Q: The target is bacterial DNA protection during starvation protein 2: MKTDIGIKENDTKVVAGLLNKLLSDENVLYTKVRNAHWNVEGPDFHAQHVFFEELYTELAEIIDEVAERVRAIGHYAVGTMKEFLELTQLTEMKYKKNDSQGLISELLNDYESLIISLREDIKLAEEHNDAGTEDFLVGLLEKHEKNAWMLRSHLR

The starting minibinder is: MNPYERLEVIAAGMTLAETRALSAEVRGKAAAAEAGSDEYDRLIRINYIVNPAKHDRFYQDIREGRQ

How does it sit?

A: These structures and binding changes are computed, with no measurement to confirm them. The binder's third helix runs from target Lys94 and Lys96, along a loop, to a helical surface bearing Leu18, Asp121 and Leu124. Its second helix touches target Leu85 and Glu86. Each mutant is compared with the parent sequence, the best design so far.

Q: Binder Ile62 rests on target Leu124. Does Ile62Leu retain, exceed or fall short of the parent's predicted binding?

A: It falls short. Leucine meets target Val14 and Leu18 instead, and binder Phe58 loses Leu18. Isoleucine's branching probably fits better.

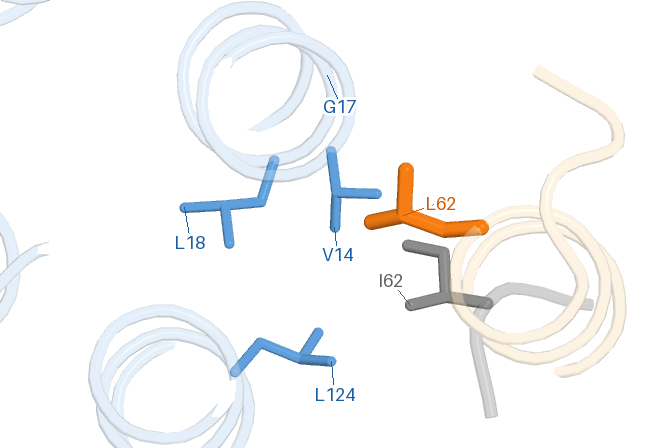
Ile62Leu near target Val14, Leu18 and Leu124, with the old side chain gray, the new one orange and target residues blue. Here and below, any dashes link polar atoms that lie close in one sampled model; some don't hold up in repeat predictions, and the text doesn't count them.

Q: Binder Tyr59 lies against target Leu18, Glu120, Asp121 and Leu124, hydrogen-bonding to Asp121. Does Tyr59Trp make a better binder?

A: No, a far worse one is predicted, with no reliable placement. The larger ring may not fit, and it lacks tyrosine's hydroxyl.

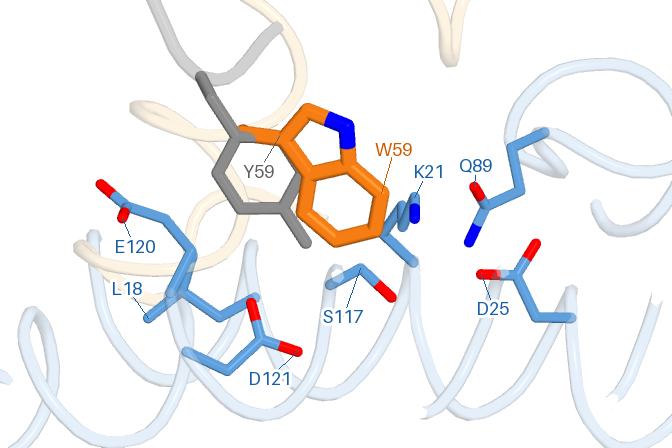
Tyr59Trp overlaid on the parent's pose, near target Leu18, Glu120 and Asp121.

Q: Binder Asn51 touches target Gln89 and hydrogen-bonds to Thr91 and the Leu90 backbone. Is Asn51Gln favourable or unfavourable?

A: Neither; it is predicted to be neutral, so Asn51 stays. Glutamine bonds to the target backbone at Thr88 and Leu90, apparently a fair exchange.

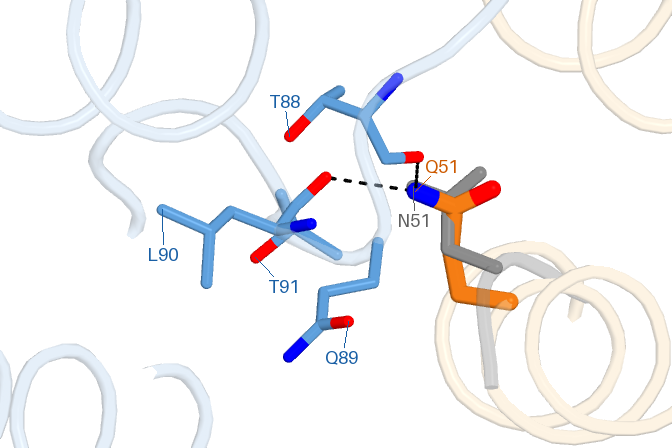
Asn51Gln beside target Thr88, Leu90 and Thr91.

Q: Binder Arg20 touches target Glu86, and binder Lys54 hydrogen-bonds to the backbone of Leu85, Glu86 and Thr88. Is Arg20Ser/Lys54Ala a downgrade?

A: Yes, a large predicted downgrade, with no trustworthy pose. Losing lysine's hold on the backbone may matter, but the substitutions cannot be separated.

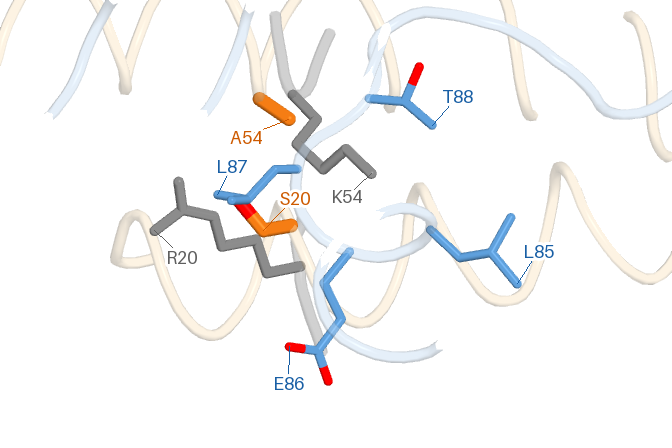
Arg20Ser/Lys54Ala near target Leu85, Glu86 and Thr88.

Q: Binder Asp41 forms a salt bridge with target Lys96, and binder Asn51 bonds to Leu90 and Thr91. How does Asp41Trp/Asn51Glu compare with the parent?

A: Its predicted binding falls far short, and its placement is uncertain. Glutamate cannot donate hydrogen bonds to backbone carbonyls as asparagine and glutamine can, though the tryptophan may also contribute.

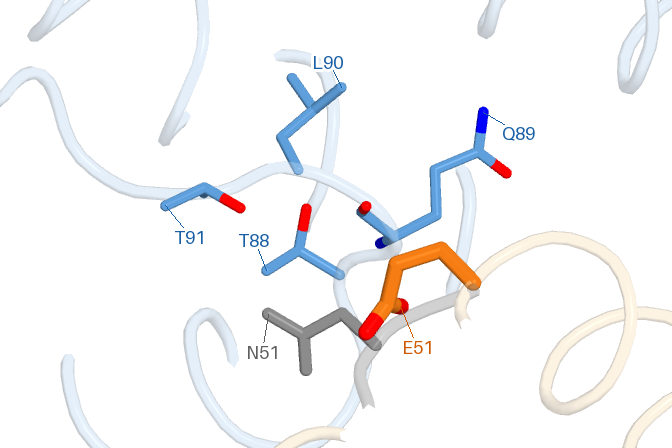
Asn51Glu beside target Thr88, Leu90 and Thr91.

Q: Binder Arg20 lies against target Glu86. Does Arg20Leu alone improve binding?

A: No, it is predicted to weaken it. Leucine only grazes Glu86; a long, positive side chain probably suits that acidic neighbour better.

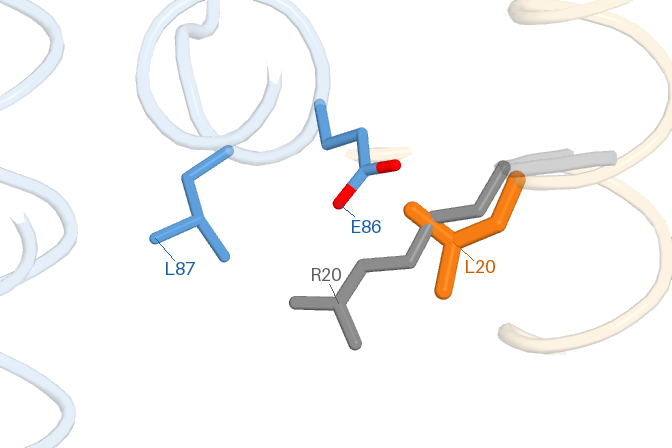
Arg20Leu near target Glu86 and Leu87.

Q: Binder Tyr48 contacts target Thr91 and Lys94 and hydrogen-bonds to Glu106. Is Tyr48Lys favourable?

A: Strongly favourable in the prediction, and it becomes the parent. Lysine keeps Thr91 and forms a salt bridge with Glu106. Binder Ala31 and Ala33 gain backbone hydrogen bonds to target Lys94, although the Asp41 salt bridge goes. Charge pairing, and perhaps room freed around Lys94, could explain the gain.

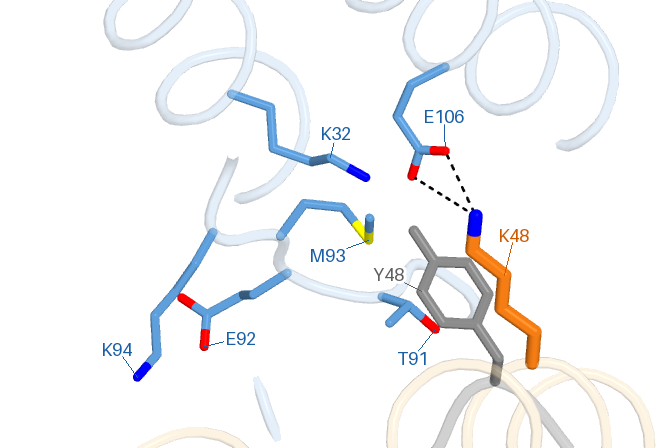
Tyr48Lys among target Thr91, Lys94 and Glu106.

Q: Binder Tyr59 still hydrogen-bonds to target Asp121 and touches Glu120 and Leu124. Should Tyr59Phe be considered a downgrade?

A: Yes, a large one by prediction, with no dependable pose. Only the hydroxyl is removed, suggesting that its bond to Asp121 is central, which also fits the tryptophan result.

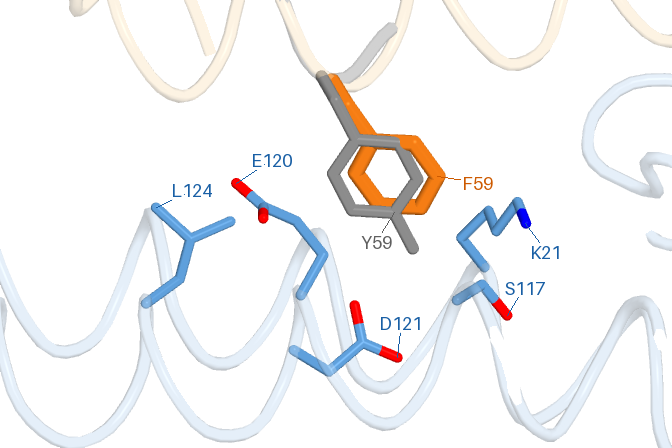
Tyr59Phe overlaid on the parent's pose, near target Glu120, Asp121 and Leu124.

Q: Binder Asn47 touches target Thr91, while binder Gln67 brushes Val14. Does Asn47Gln/Gln67Leu match the parent's binding?

A: It is predicted to exceed it, and both substitutions carry forward. Gln47 still touches Thr91, and Leu67 brushes target Lys13. These contacts neither explain the gain nor show which substitution provides it.

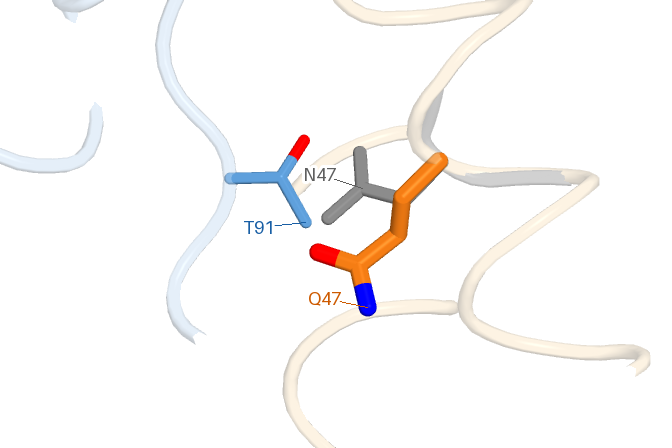
Asn47Gln beside target Thr91.

Q: Binder Tyr40 now lies against target Lys94 and hydrogen-bonds to its backbone. Does Tyr40Gln make a better binder?

A: No, a worse one in the model. Glutamine touches Lys94 without that bond, and the binder's backbone at Ala30, Ala31 and Ala33 loses its bonds to Lys94 too. Tyrosine may steady this corner.

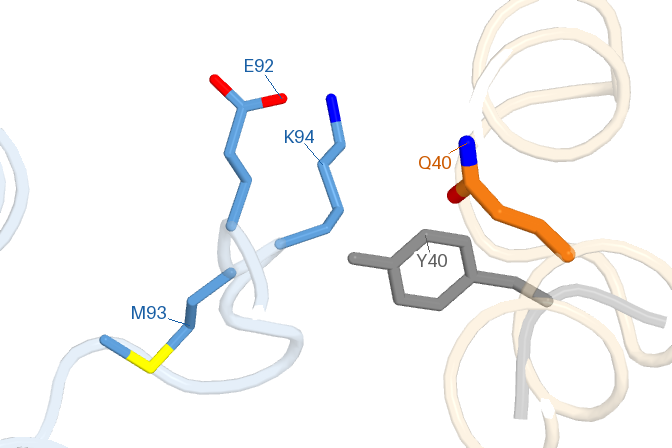
Tyr40Gln near target Glu92, Met93 and Lys94.

Q: Binder Ala33 bonds through its backbone to target Lys94. Binder His55 hydrogen-bonds to target Lys21 and Gln89 and touches Ser117. Is Ala33Tyr/His55Trp favourable or unfavourable?

A: It is predicted to be very unfavourable. The binder shifts, Tyr33 finds no lasting contact, and Trp55 touches Gln89 and Ser117 without histidine's hydrogen bonds. Either bulky replacement could be responsible.

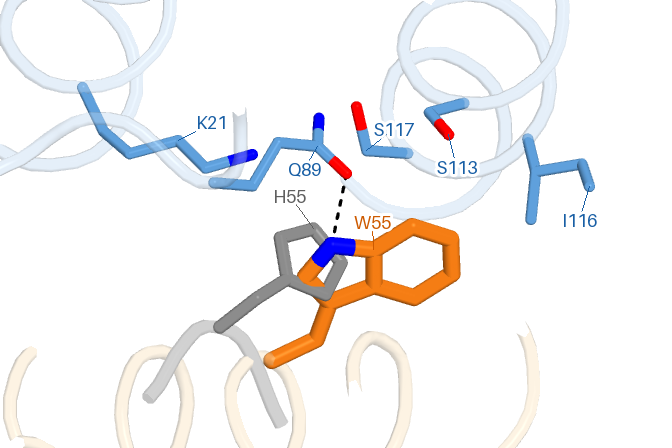
His55Trp near target Lys21, Gln89 and Ser117.

Q: Binder Lys48 touches target Thr91 and pairs with Glu106. Is Lys48Arg a downgrade?

A: No, the prediction is essentially a lateral move, and lysine stays. Arginine loses Thr91 but keeps the salt bridge, suggesting that positive charge is what counts.

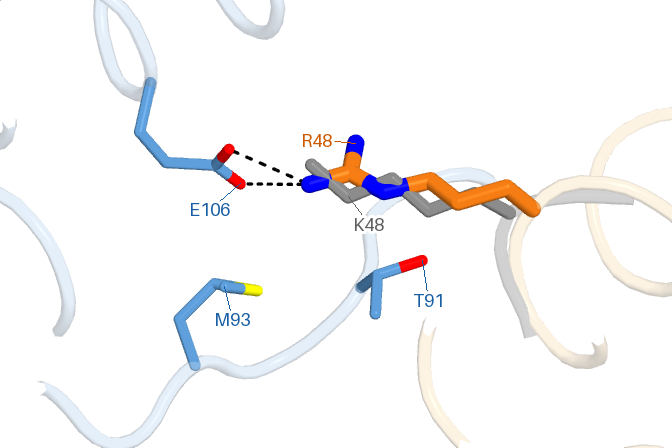
Lys48Arg near target Thr91, Met93 and Glu106.

Q: Binder Ala35, in a loop, touches target Lys94. Does Ala35Arg retain the parent's binding?

A: It is expected to fall short. Arginine meets target Tyr95, and the binder's backbone bonds to Lys94 disappear. Positive charge may be unwelcome near target Lys94 and Lys96.

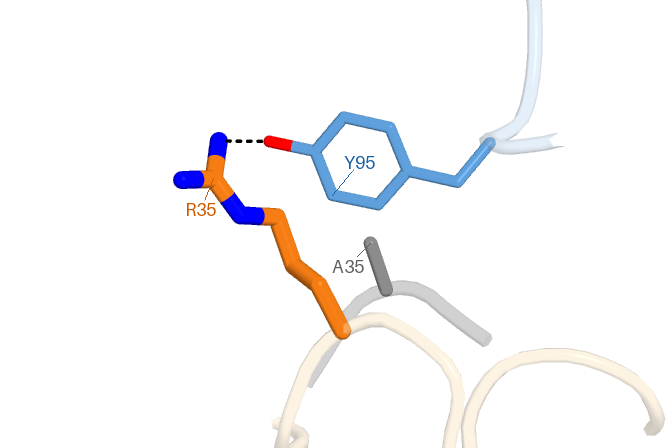
Ala35Arg beside target Tyr95, with the old binder overlaid on the new pose.

Q: Binder Pro52, in the third helix, has no persistent target contact. Does Pro52Ala make a better binder?

A: Yes, by prediction, and it becomes the parent. Alanine makes no lasting contact either, though binder Ala35 gains target Tyr95. Proline cannot donate a helical backbone hydrogen bond, so replacing it may steady the helix that carries most of the interface.

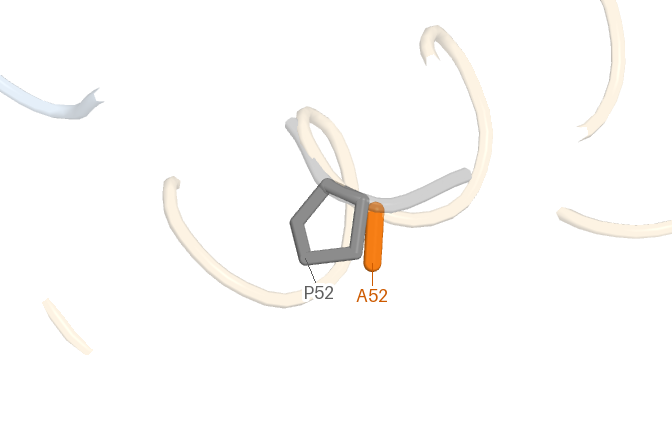
Pro52Ala, with no target residue close enough to draw.

Q: Binder Tyr40 keeps its contact and hydrogen bond with target Lys94. Is Tyr40Phe favourable?

A: Unfavourable, the model suggests. The ring still touches Lys94 but cannot bond to its backbone. Glutamine loses the same bond, so a well-placed hydroxyl seems important.

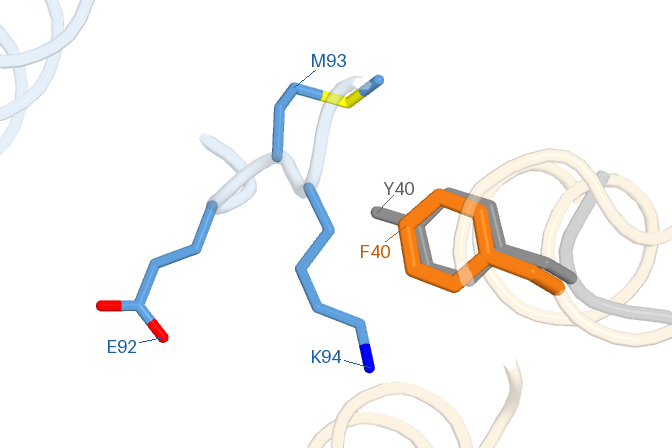
Tyr40Phe near target Glu92, Met93 and Lys94.

Q: Binder Ala35 now touches target Lys94, Tyr95 and Lys96. Would Ala35Ile be a downgrade?

A: No, predicted binding is about level, and alanine stays. Isoleucine keeps Lys94 and Tyr95, while binder Ala31 and Ala33 lose their backbone bonds. Since arginine also loses those, its charge or length is the likelier reason for its penalty.

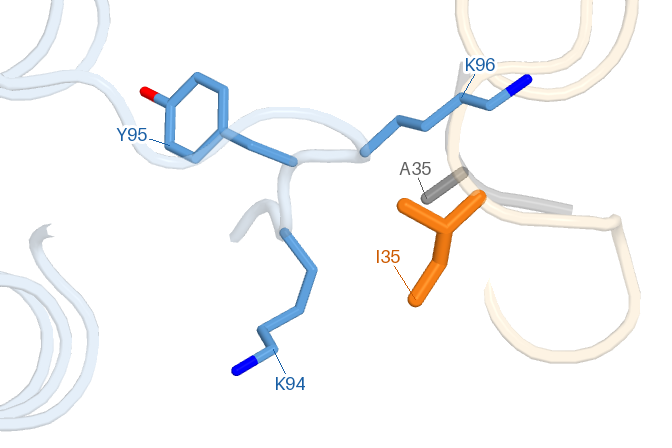
Ala35Ile beside target Lys94, Tyr95 and Lys96.

Q: With binder Arg20 on target Glu86 and binder Tyr40 bonded to target Lys94, does Arg20Leu/Tyr40Asp retain the parent's binding?

A: It falls far short in the prediction. Both new side chains scarcely reach those partners, and binder Ala31, Ala33 and Ala35 lose Lys94. Arg20Leu alone weakens an earlier parent, so both substitutions may contribute.

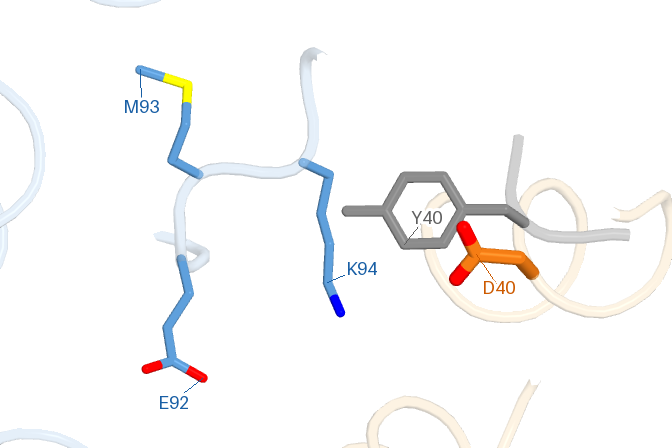
Tyr40Asp near target Glu92, Met93 and Lys94.

Q: Which design is best overall?

A: Asn47Gln/Tyr48Lys/Pro52Ala/Gln67Leu, with a confidently modelled interface and far better predicted binding than the start. Its sequence is: MNPYERLEVIAAGMTLAETRALSAEVRGKAAAAEAGSDEYDRLIRIQKIVNAAKHDRFYQDIREGRL

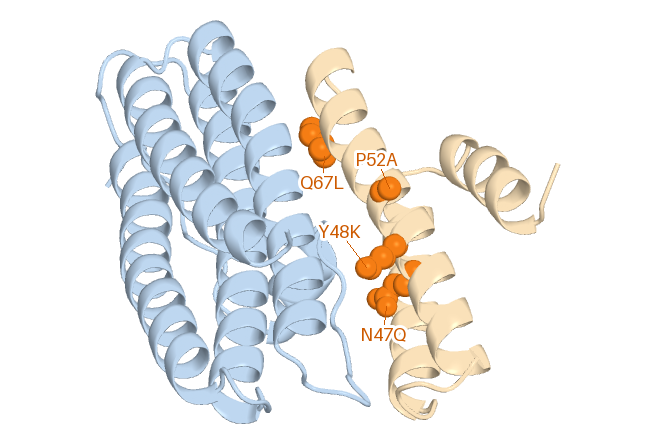
The final complex, with the target pale blue, the binder pale orange and side chains that differ from the start as orange spheres.

Q: What does this target want from a binder?

A: The predictions favour tyrosines at binder positions 59 and 40, their hydroxyls reaching target Asp121 and the Lys94 backbone. They favour lysine or arginine at 48 facing target Glu106, arginine at 20 beside Glu86, isoleucine at 62 against Leu124, and a neutral amide at 51 along the target loop. Alanine beats proline at 52, and either alanine or isoleucine suits 35.

Binder Lys54 and His55 supply hydrogen bonds that look worth keeping, though each is changed only in a double mutant. Gln47 and Leu67 are likewise supported only together. Binder Phe58 covers target Leu18, and binder Arg63 pairs with Glu120 and Glu127, but neither is varied.

The predictions argue against removing either tyrosine hydroxyl, enlarging the ring at 59, placing leucine at 20 or 62, and putting arginine at 35 near the target's lysines.